User: An arginine stands on a helix of the target, close to a glutamate and a patch of hydrophobic side chains. This is the site on Ac120, from an unclassified Alphabaculovirus, that a nanobody binder faces.

The target sequence is: MNRSVERKEAVYLAQTFEAIGYISRAIECYTMAINFSSDANHNDIEMYKQKILDLRAKKMGESKKQQRNLNSFVLIR

The starting nanobody is: QVQLVESGGGLVQAGGSLRLSCAASRSNFRVLLMGWYRQAPGKQRELVADIFSTGRTKYADSVKGRFTIARDNAKNTAYLQMNSLKPEDTAVYYCNAVIRGGGIIMLWGQGTQVTVSS

In silico complex, binder last:
């Protein structure tokens, strides 16, 4: 089933969490984006997979750093 | 302008229950995520539970089976039912939402104290 709206919303959430440094939450959201994708979205799926790999590598490097607290955050479209 | 309106909380005996509510003030926005984090004195803020627009829920391991999150999309409101409360659940609980309108905004509530006495 092609769930384009759910896929796009998951990407928005992933980008939001990535921007505020919530790496594990961003990975969860890119995984959701893959789950809402179909074969017609092959290039997008590969991009989401690459984002997850990059974020996992970043998380390993950041396991030695403090997590920042953020109150509010606005992303530019 | 979107704001989160929180309610619920308070003092309760161990084993008791509380229900928290969090409402987004504007109905014309798409609410992608709603949930709660909590922070006890001297500790880092931690996720308690959230619910995505996709219907997916996530719970902290320490609250699974005791807490239930639900949302009412017609009211843009989330509810956190907290059962079998323990002293370890004592914290300030912060509503969190991610909202899509003209852009994407992450919002935090002002926080609600929950105190569980033994």
């Amino acid at each position: 089933m092609n769930r384009s709206v759910e896929r796009k919303e998951a990407v928005y959430l992933a980008q939001t969490f990535e921007a505020i440094g919530y790496i594990s939450r961003a990975i969860e959201c890119y995984t959701m984006a893959i789950n809402f994708s179909s074969d017609a979205n092959h290039n997008d799926i590969e991009m989401y997979k690459q984002k997850i790999l990059d974020l996992r590598a970043k998380k390993m490097g950041e396991s030695k750093k403090q997590q920042r607290n953020l109150n509010s955050f606005v992303l530019i479209r | 302008q979107v704001q989160l309106v929180e309610s619920g909380g308070g003092l309760v005996q161990a084993g008791g229950s509380l229900r928290l509510s969090c409402a987004a003030s504007r109905s014309n926005f798409r609410v992608l995520l709603m949930g709660w984090y909590r922070q006890a004195p001297g500790k880092q803020r931690e996720l308690v539970a959230d619910i995505f627009s996709t219907g997916r829920t996530k719970y902290a391991d320490s609250v699974k089976g005791r807490f239930t999150i639900a949302r009412d999309n017609a009211k843009n409101t989330a509810y956190l039912q907290m059962n079998s409360l323990k002293p370890e659940d004592t914290a300030v609980y912060y509503c969190n939402a991610v909202i899509r309108g003209g852009g994407i905004i992450m919002l935090w509530g002002q926080g609600t104290q929950v105190t569980v006495s033994s």

How should I read the substitutions that follow?

Advisor: All structures and binding outcomes here are computed, not measured. Numbering is sequential along each chain, with no antibody scheme. Each step alters the binder's running best, initially the starting design, and the partners listed for a binder residue belong to the target.

User: The first step is Leu32Asp + Val98Ala. Leu32 in CDR1 rests against Glu9 and Leu13, and Val98 in CDR3 against Leu13. Which binds more tightly, the variant or the running best?

Advisor: The running best, by a wide predicted margin. The variant has no reliable placement. Stripping hydrophobic cover from Leu13 and putting an acid near Glu9 could both hurt.

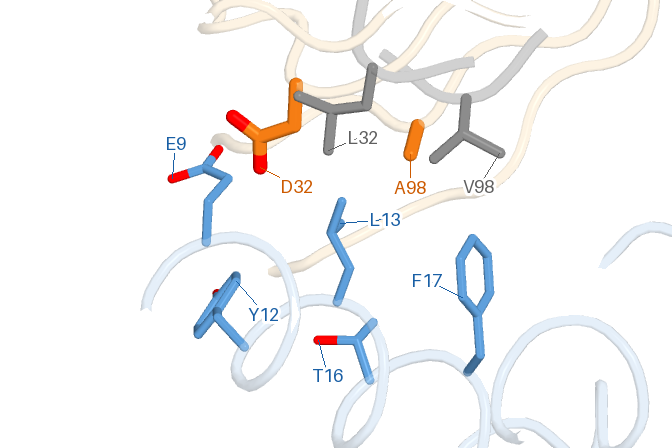
Leu32Asp + Val98Ala near target Glu9, Leu13 and Phe17, with old side chains gray, new ones orange and target residues blue. Here and below, any dashes link polar atoms that lie close in one sampled model; the discussion ignores those that don't recur across predictions.

User: Asp50 in CDR2 forms a salt bridge with Arg25. Describe how Asp50Tyr binds compared with the running best.

Advisor: It is predicted to bind far more weakly, with no dependable pose. In this design, the ring apparently cannot make up for the lost charge pair.

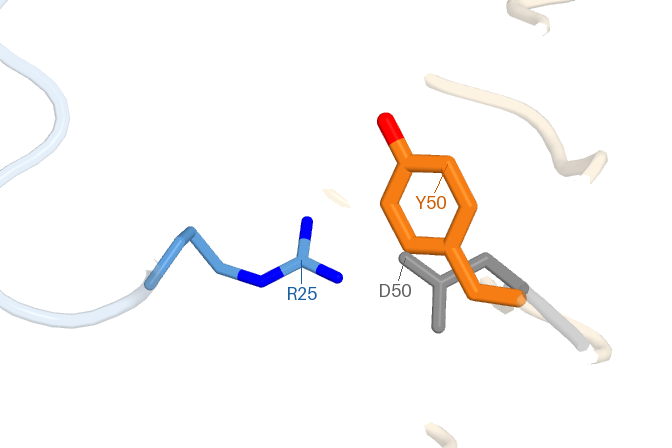
Asp50Tyr laid onto the earlier design's pose, beside target Arg25.

User: Asp50Asn + Ile105Tyr changes the same Arg25 partner and a CDR3 residue that grazes Phe73 and Val74. Does it strengthen or weaken the complex?

Advisor: It greatly weakens the modelled complex, leaving the geometry uncertain. Asparagine keeps aspartate's shape without its charge, which may matter, but the tyrosine could also be responsible.

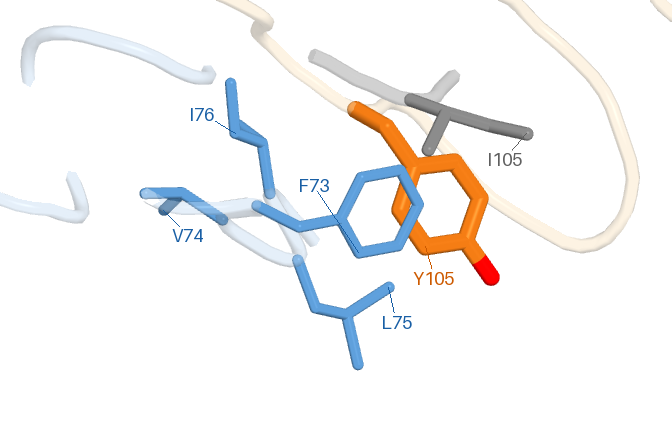
Ile105Tyr near target Phe73, Val74, Leu75 and Ile76.

User: Is Asp50Pro, again at the salt bridge to Arg25, going to bind worse?

Advisor: Yes, far worse in the prediction, and no clear pose emerges. Proline offers Arg25 no partner and may distort the binder's strand.

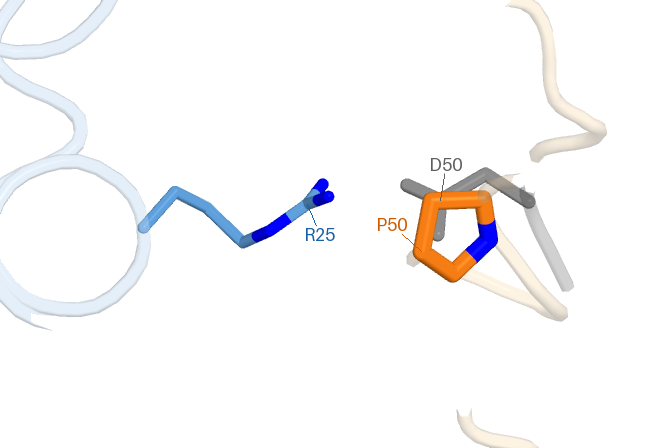
Asp50Pro laid onto the earlier design's pose, beside target Arg25.

User: Next is Arg56Tyr + Gly102Thr. Arg56 in CDR2 lies against Met32, and Gly102 in CDR3 brushes Arg77. Which is tighter, variant or running best?

Advisor: The variant is predicted to be, and becomes the running best. Tyr56 still lies on Met32, while Thr102 holds no steady contact. The binder shifts: its Arg30 gains Tyr12, its Phe52 gains Phe17, and its Leu33 trades Leu13 for Arg25. An aromatic ring may suit methionine better, though neither substitution is tested alone.

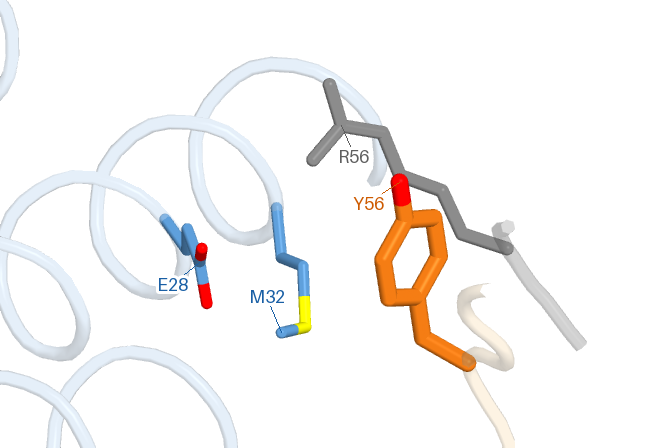
Arg56Tyr beside target Glu28 and Met32.

User: Phe52 in CDR2 now touches Leu13, Phe17, Cys29 and Met32. How does Phe52Leu compare?

Advisor: Its computed binding is weaker. Leucine keeps the other partners but misses Cys29, and the binder's Thr54 loses Ala10 and Phe36. The smaller side chain probably underfills this hydrophobic patch.

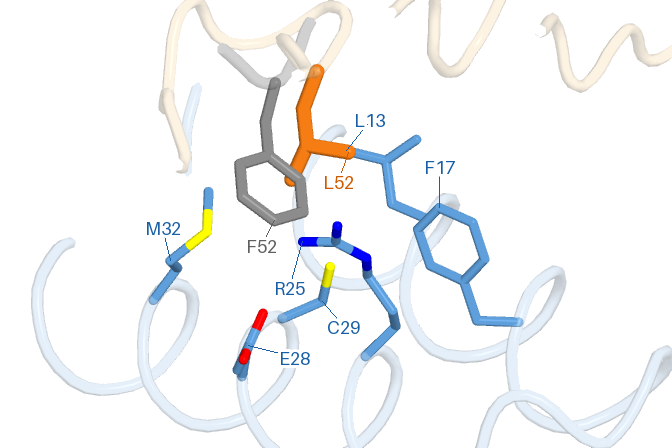
Phe52Leu among target Leu13, Phe17, Cys29 and Met32.

User: Met106 in CDR3 sits against Tyr22. Does Met106Glu strengthen or weaken the complex?

Advisor: It strengthens the predicted complex and is carried forward. Glutamate stays against Tyr22 and adds a hydrogen bond to it, which likely outweighs the binder's Phe52 slipping off Phe17.

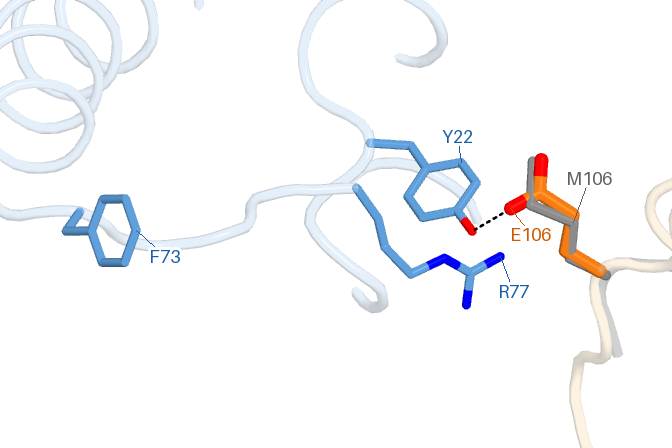
Met106Glu near target Tyr22, Phe73 and Arg77.

User: Val98 currently leans on Phe17. Is Val98Tyr going to bind worse?

Advisor: Yes, it is expected to. Tyrosine reaches Phe17, Tyr22 and Arg25, but the binder's Leu33 loses Phe17 and its Glu106 no longer rests on Tyr22. The ring seems to crowd out its neighbours.

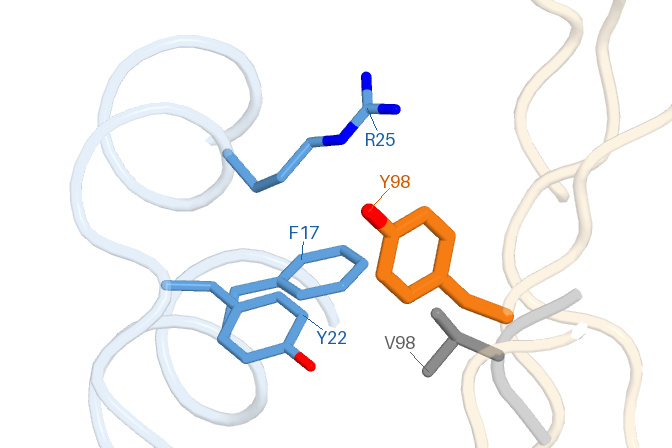
Val98Tyr among target Phe17, Tyr22 and Arg25.

User: Leu33 in CDR1 contacts Phe17 and Arg25. Which holds the target more tightly, Leu33Pro or the running best?

Advisor: The prediction heavily favors the running best, and the variant cannot be placed reliably. Proline has less reach and no backbone NH, so both packing and loop shape may suffer.

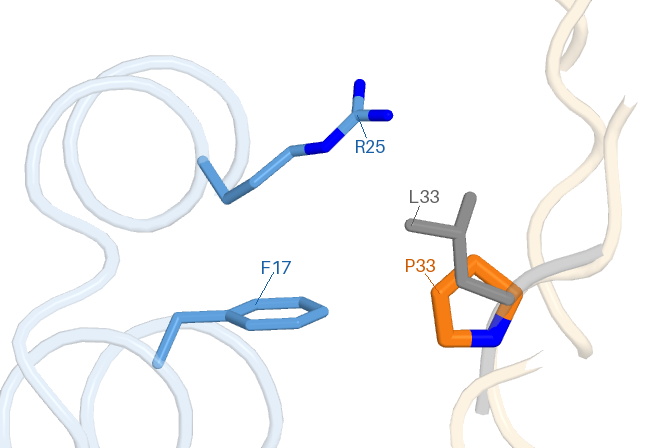
Leu33Pro laid onto the earlier design's pose, near target Phe17 and Arg25.

User: Now Asp50Tyr + Phe52Tyr. Asp50 pairs with Arg25, and Phe52 covers Leu13, Cys29 and Met32. How does this variant bind?

Advisor: More tightly in the prediction, making it the running best. Tyr50 lies against Arg25, Glu28 and Ile76 and hydrogen-bonds to Glu28. Tyr52 keeps the old partners, adds Phe17, and hydrogen-bonds to Arg25 and Glu28. The binder's framework also meets Leu75 and Ile76, while its Lys58 gives up a salt bridge to Glu28.

Asp50Tyr alone fares badly in the starting design, so its effect appears to depend on context, perhaps Tyr52 or the substitutions adopted since.

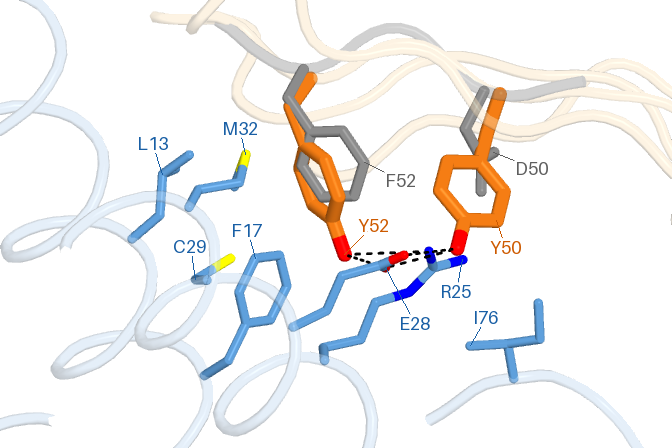
Asp50Tyr + Phe52Tyr among target Phe17, Arg25, Glu28, Met32 and Ile76.

User: In CDR3, Arg100 hydrogen-bonds to Tyr12, and Glu106 now has a salt bridge to Arg77 besides its bond to Tyr22. Does Arg100Gln + Glu106Tyr strengthen or weaken the complex?

Advisor: It weakens the computed complex sharply. Gln100 finds no lasting partner, and Tyr106 touches Phe17 and Tyr22 without the polar bonds. The pose moves, and the framework leaves Leu75 and Ile76. Either lost anchor could explain this.

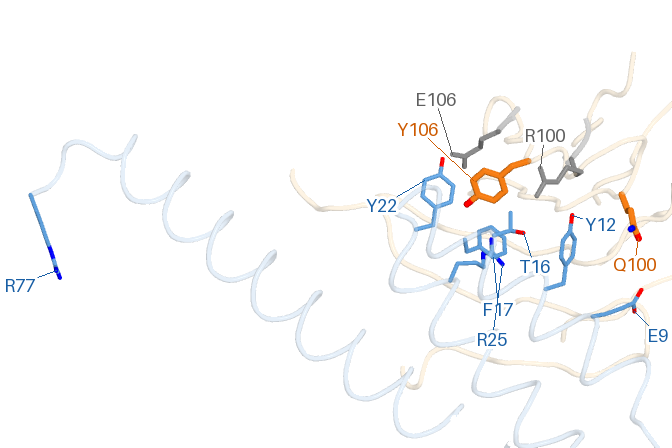
Arg100Gln + Glu106Tyr near target Tyr12, Phe17, Tyr22 and Arg77.

User: Tyr50Asp + Glu106Gln alters the ring on Arg25, Glu28 and Ile76, and the acid that holds Tyr22 and Arg77. Will it bind worse?

Advisor: Yes, predicted binding drops. Asp50 regains its salt bridge to Arg25, and the binder's Lys58 regains Glu28, but Gln106 only skims Tyr22 and the framework loses Leu75 and Ile76. The restored charge pairs apparently do not cover those losses.

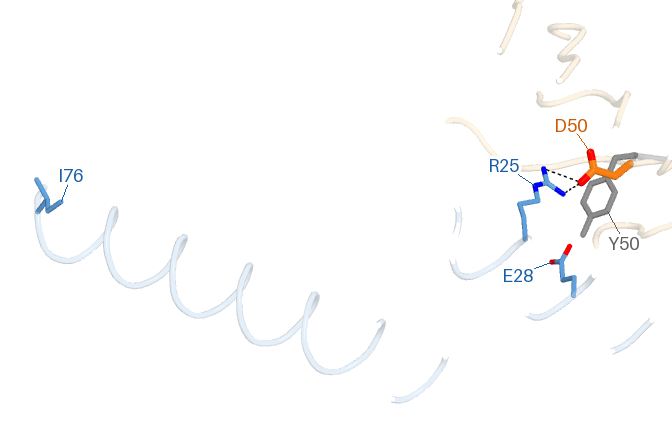
Tyr50Asp near target Arg25, Glu28 and Ile76.

User: Tyr52 spans the hydrophobic patch and bonds to Arg25 and Glu28, while Val98 touches Phe17. Which is tighter, Tyr52Met + Val98Leu or the running best?

Advisor: The running best is expected to be much tighter. Met52 keeps only Leu13, Phe17 and Cys29, and the binder's Tyr50 loses its packing against Arg25 and Glu28. Leu98 adds Tyr22. Losing the ring and its hydroxyl is a plausible cause, though added bulk at 98 may contribute.

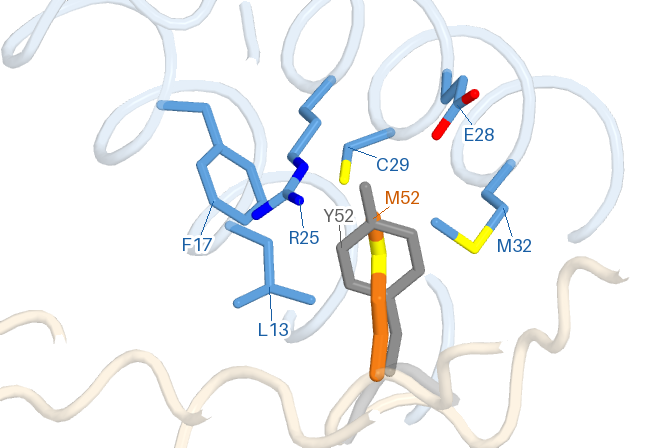
Tyr52Met among target Leu13, Phe17, Arg25, Glu28 and Cys29.

User: Leu32 touches Leu13, and Tyr50 contacts Arg25, Glu28 and Ile76. Describe the binding of Leu32Trp + Tyr50Phe.

Advisor: It is modelled as much weaker. Trp32 spreads over Tyr12, Leu13 and Thr16, Phe50 retains only Arg25, and the binder shifts, its framework leaving Leu75 and Ile76. The bulky indole may displace it, or the missing bond to Glu28 may loosen it.

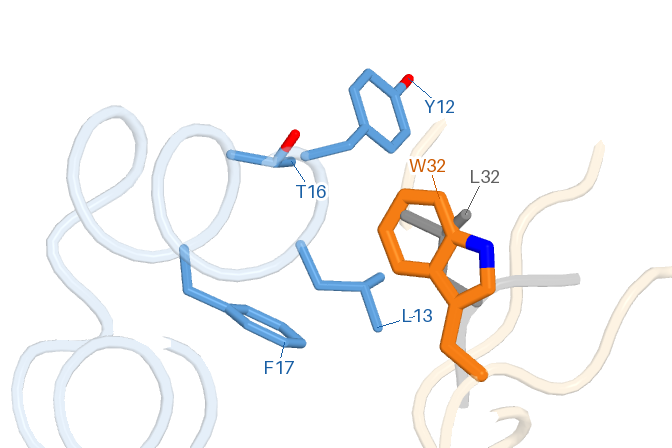
Leu32Trp near target Tyr12, Leu13, Thr16 and Phe17.

User: Arg30 in CDR1 forms a salt bridge with Glu9 and lies on Tyr12, and Tyr52 bonds to Arg25 and Glu28. Does Arg30Leu + Tyr52Phe strengthen or weaken the complex?

Advisor: It weakens it greatly in the prediction, with no trustworthy pose. Neither new side chain can make the polar bonds of the old one, a likely cause, but their shares cannot be separated.

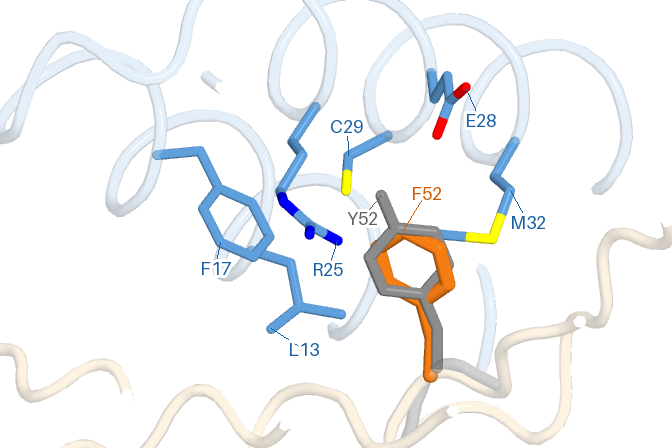
Tyr52Phe among target Leu13, Phe17, Arg25, Glu28 and Met32.

User: Ser53 in CDR2 hydrogen-bonds to Glu9, and Glu106 holds Tyr22 and Arg77. Is Ser53Gly + Glu106Ile going to bind worse?

Advisor: Yes, far worse as computed. Gly53 hardly reaches Glu9, and Ile106 merely brushes Ile20. Hydrogen bonds from the binder's Tyr52 to Arg25 and its Arg100 to Tyr12 also vanish, suggesting that the disruption spreads.

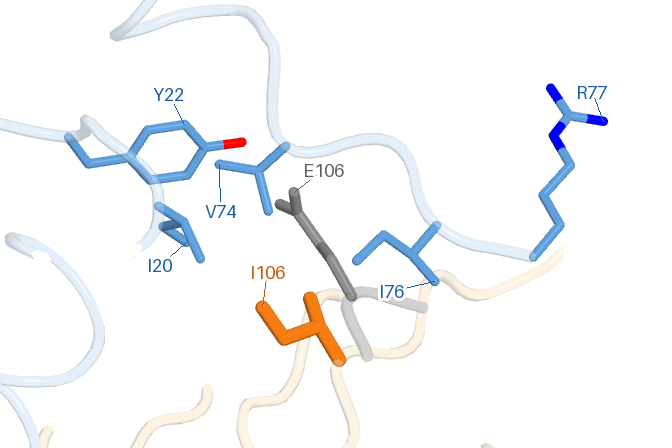
Glu106Ile near target Ile20, Tyr22 and Arg77.

User: Take Ser53Gly alone, at that same bond to Glu9. Which binds more tightly, variant or running best?

Advisor: The running best, by prediction. Glycine makes only glancing contact with Glu9 and Leu13, so the serine hydroxyl probably matters. The drop is smaller than in the previous step, implying that Glu106Ile adds its own cost.

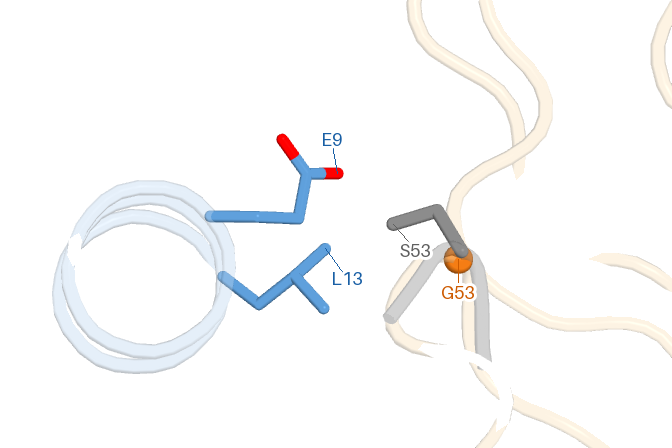
Ser53Gly beside target Glu9 and Leu13.

User: Which design is best overall?

Advisor: The one carrying Asp50Tyr + Phe52Tyr + Arg56Tyr + Gly102Thr + Met106Glu. It is predicted to bind far better than the start, with a confidently modelled interface.

Its sequence is: QVQLVESGGGLVQAGGSLRLSCAASRSNFRVLLMGWYRQAPGKQRELVAYIYSTGYTKYADSVKGRFTIARDNAKNTAYLQMNSLKPEDTAVYYCNAVIRGTGIIELWGQGTQVTVSS

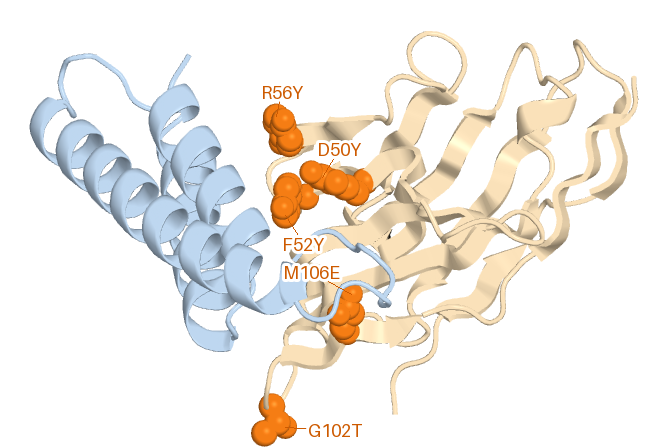
The final complex, with the target pale blue, the binder pale orange and side chains that differ from the start as orange spheres.

User: What does this target want from a binder?

Advisor: The predictions favor tyrosines at binder positions 50 and 52 together, with rings against the target's Arg25 and hydroxyls bonding to Glu28. Tyr52 also covers Leu13, Phe17, Cys29 and Met32. Tyr56 lies on Met32, though its own contribution is not isolated.

Around this core, they favor glutamate at 106 for Tyr22 and Arg77, and serine at 53 for Glu9. Leu32, Leu33 and Val98 give modestly sized hydrophobic cover to Leu13 and Phe17. Arg30 and Arg100, facing Glu9 and Tyr12, look worth keeping, although each is changed only alongside another residue.

The predictions disfavor proline at 33 or 50, a smaller side chain at 52, a bulky ring at 98, and giving up the acid at 106. They also argue against removing Asp50 unless the surrounding residues offer Arg25 another partner.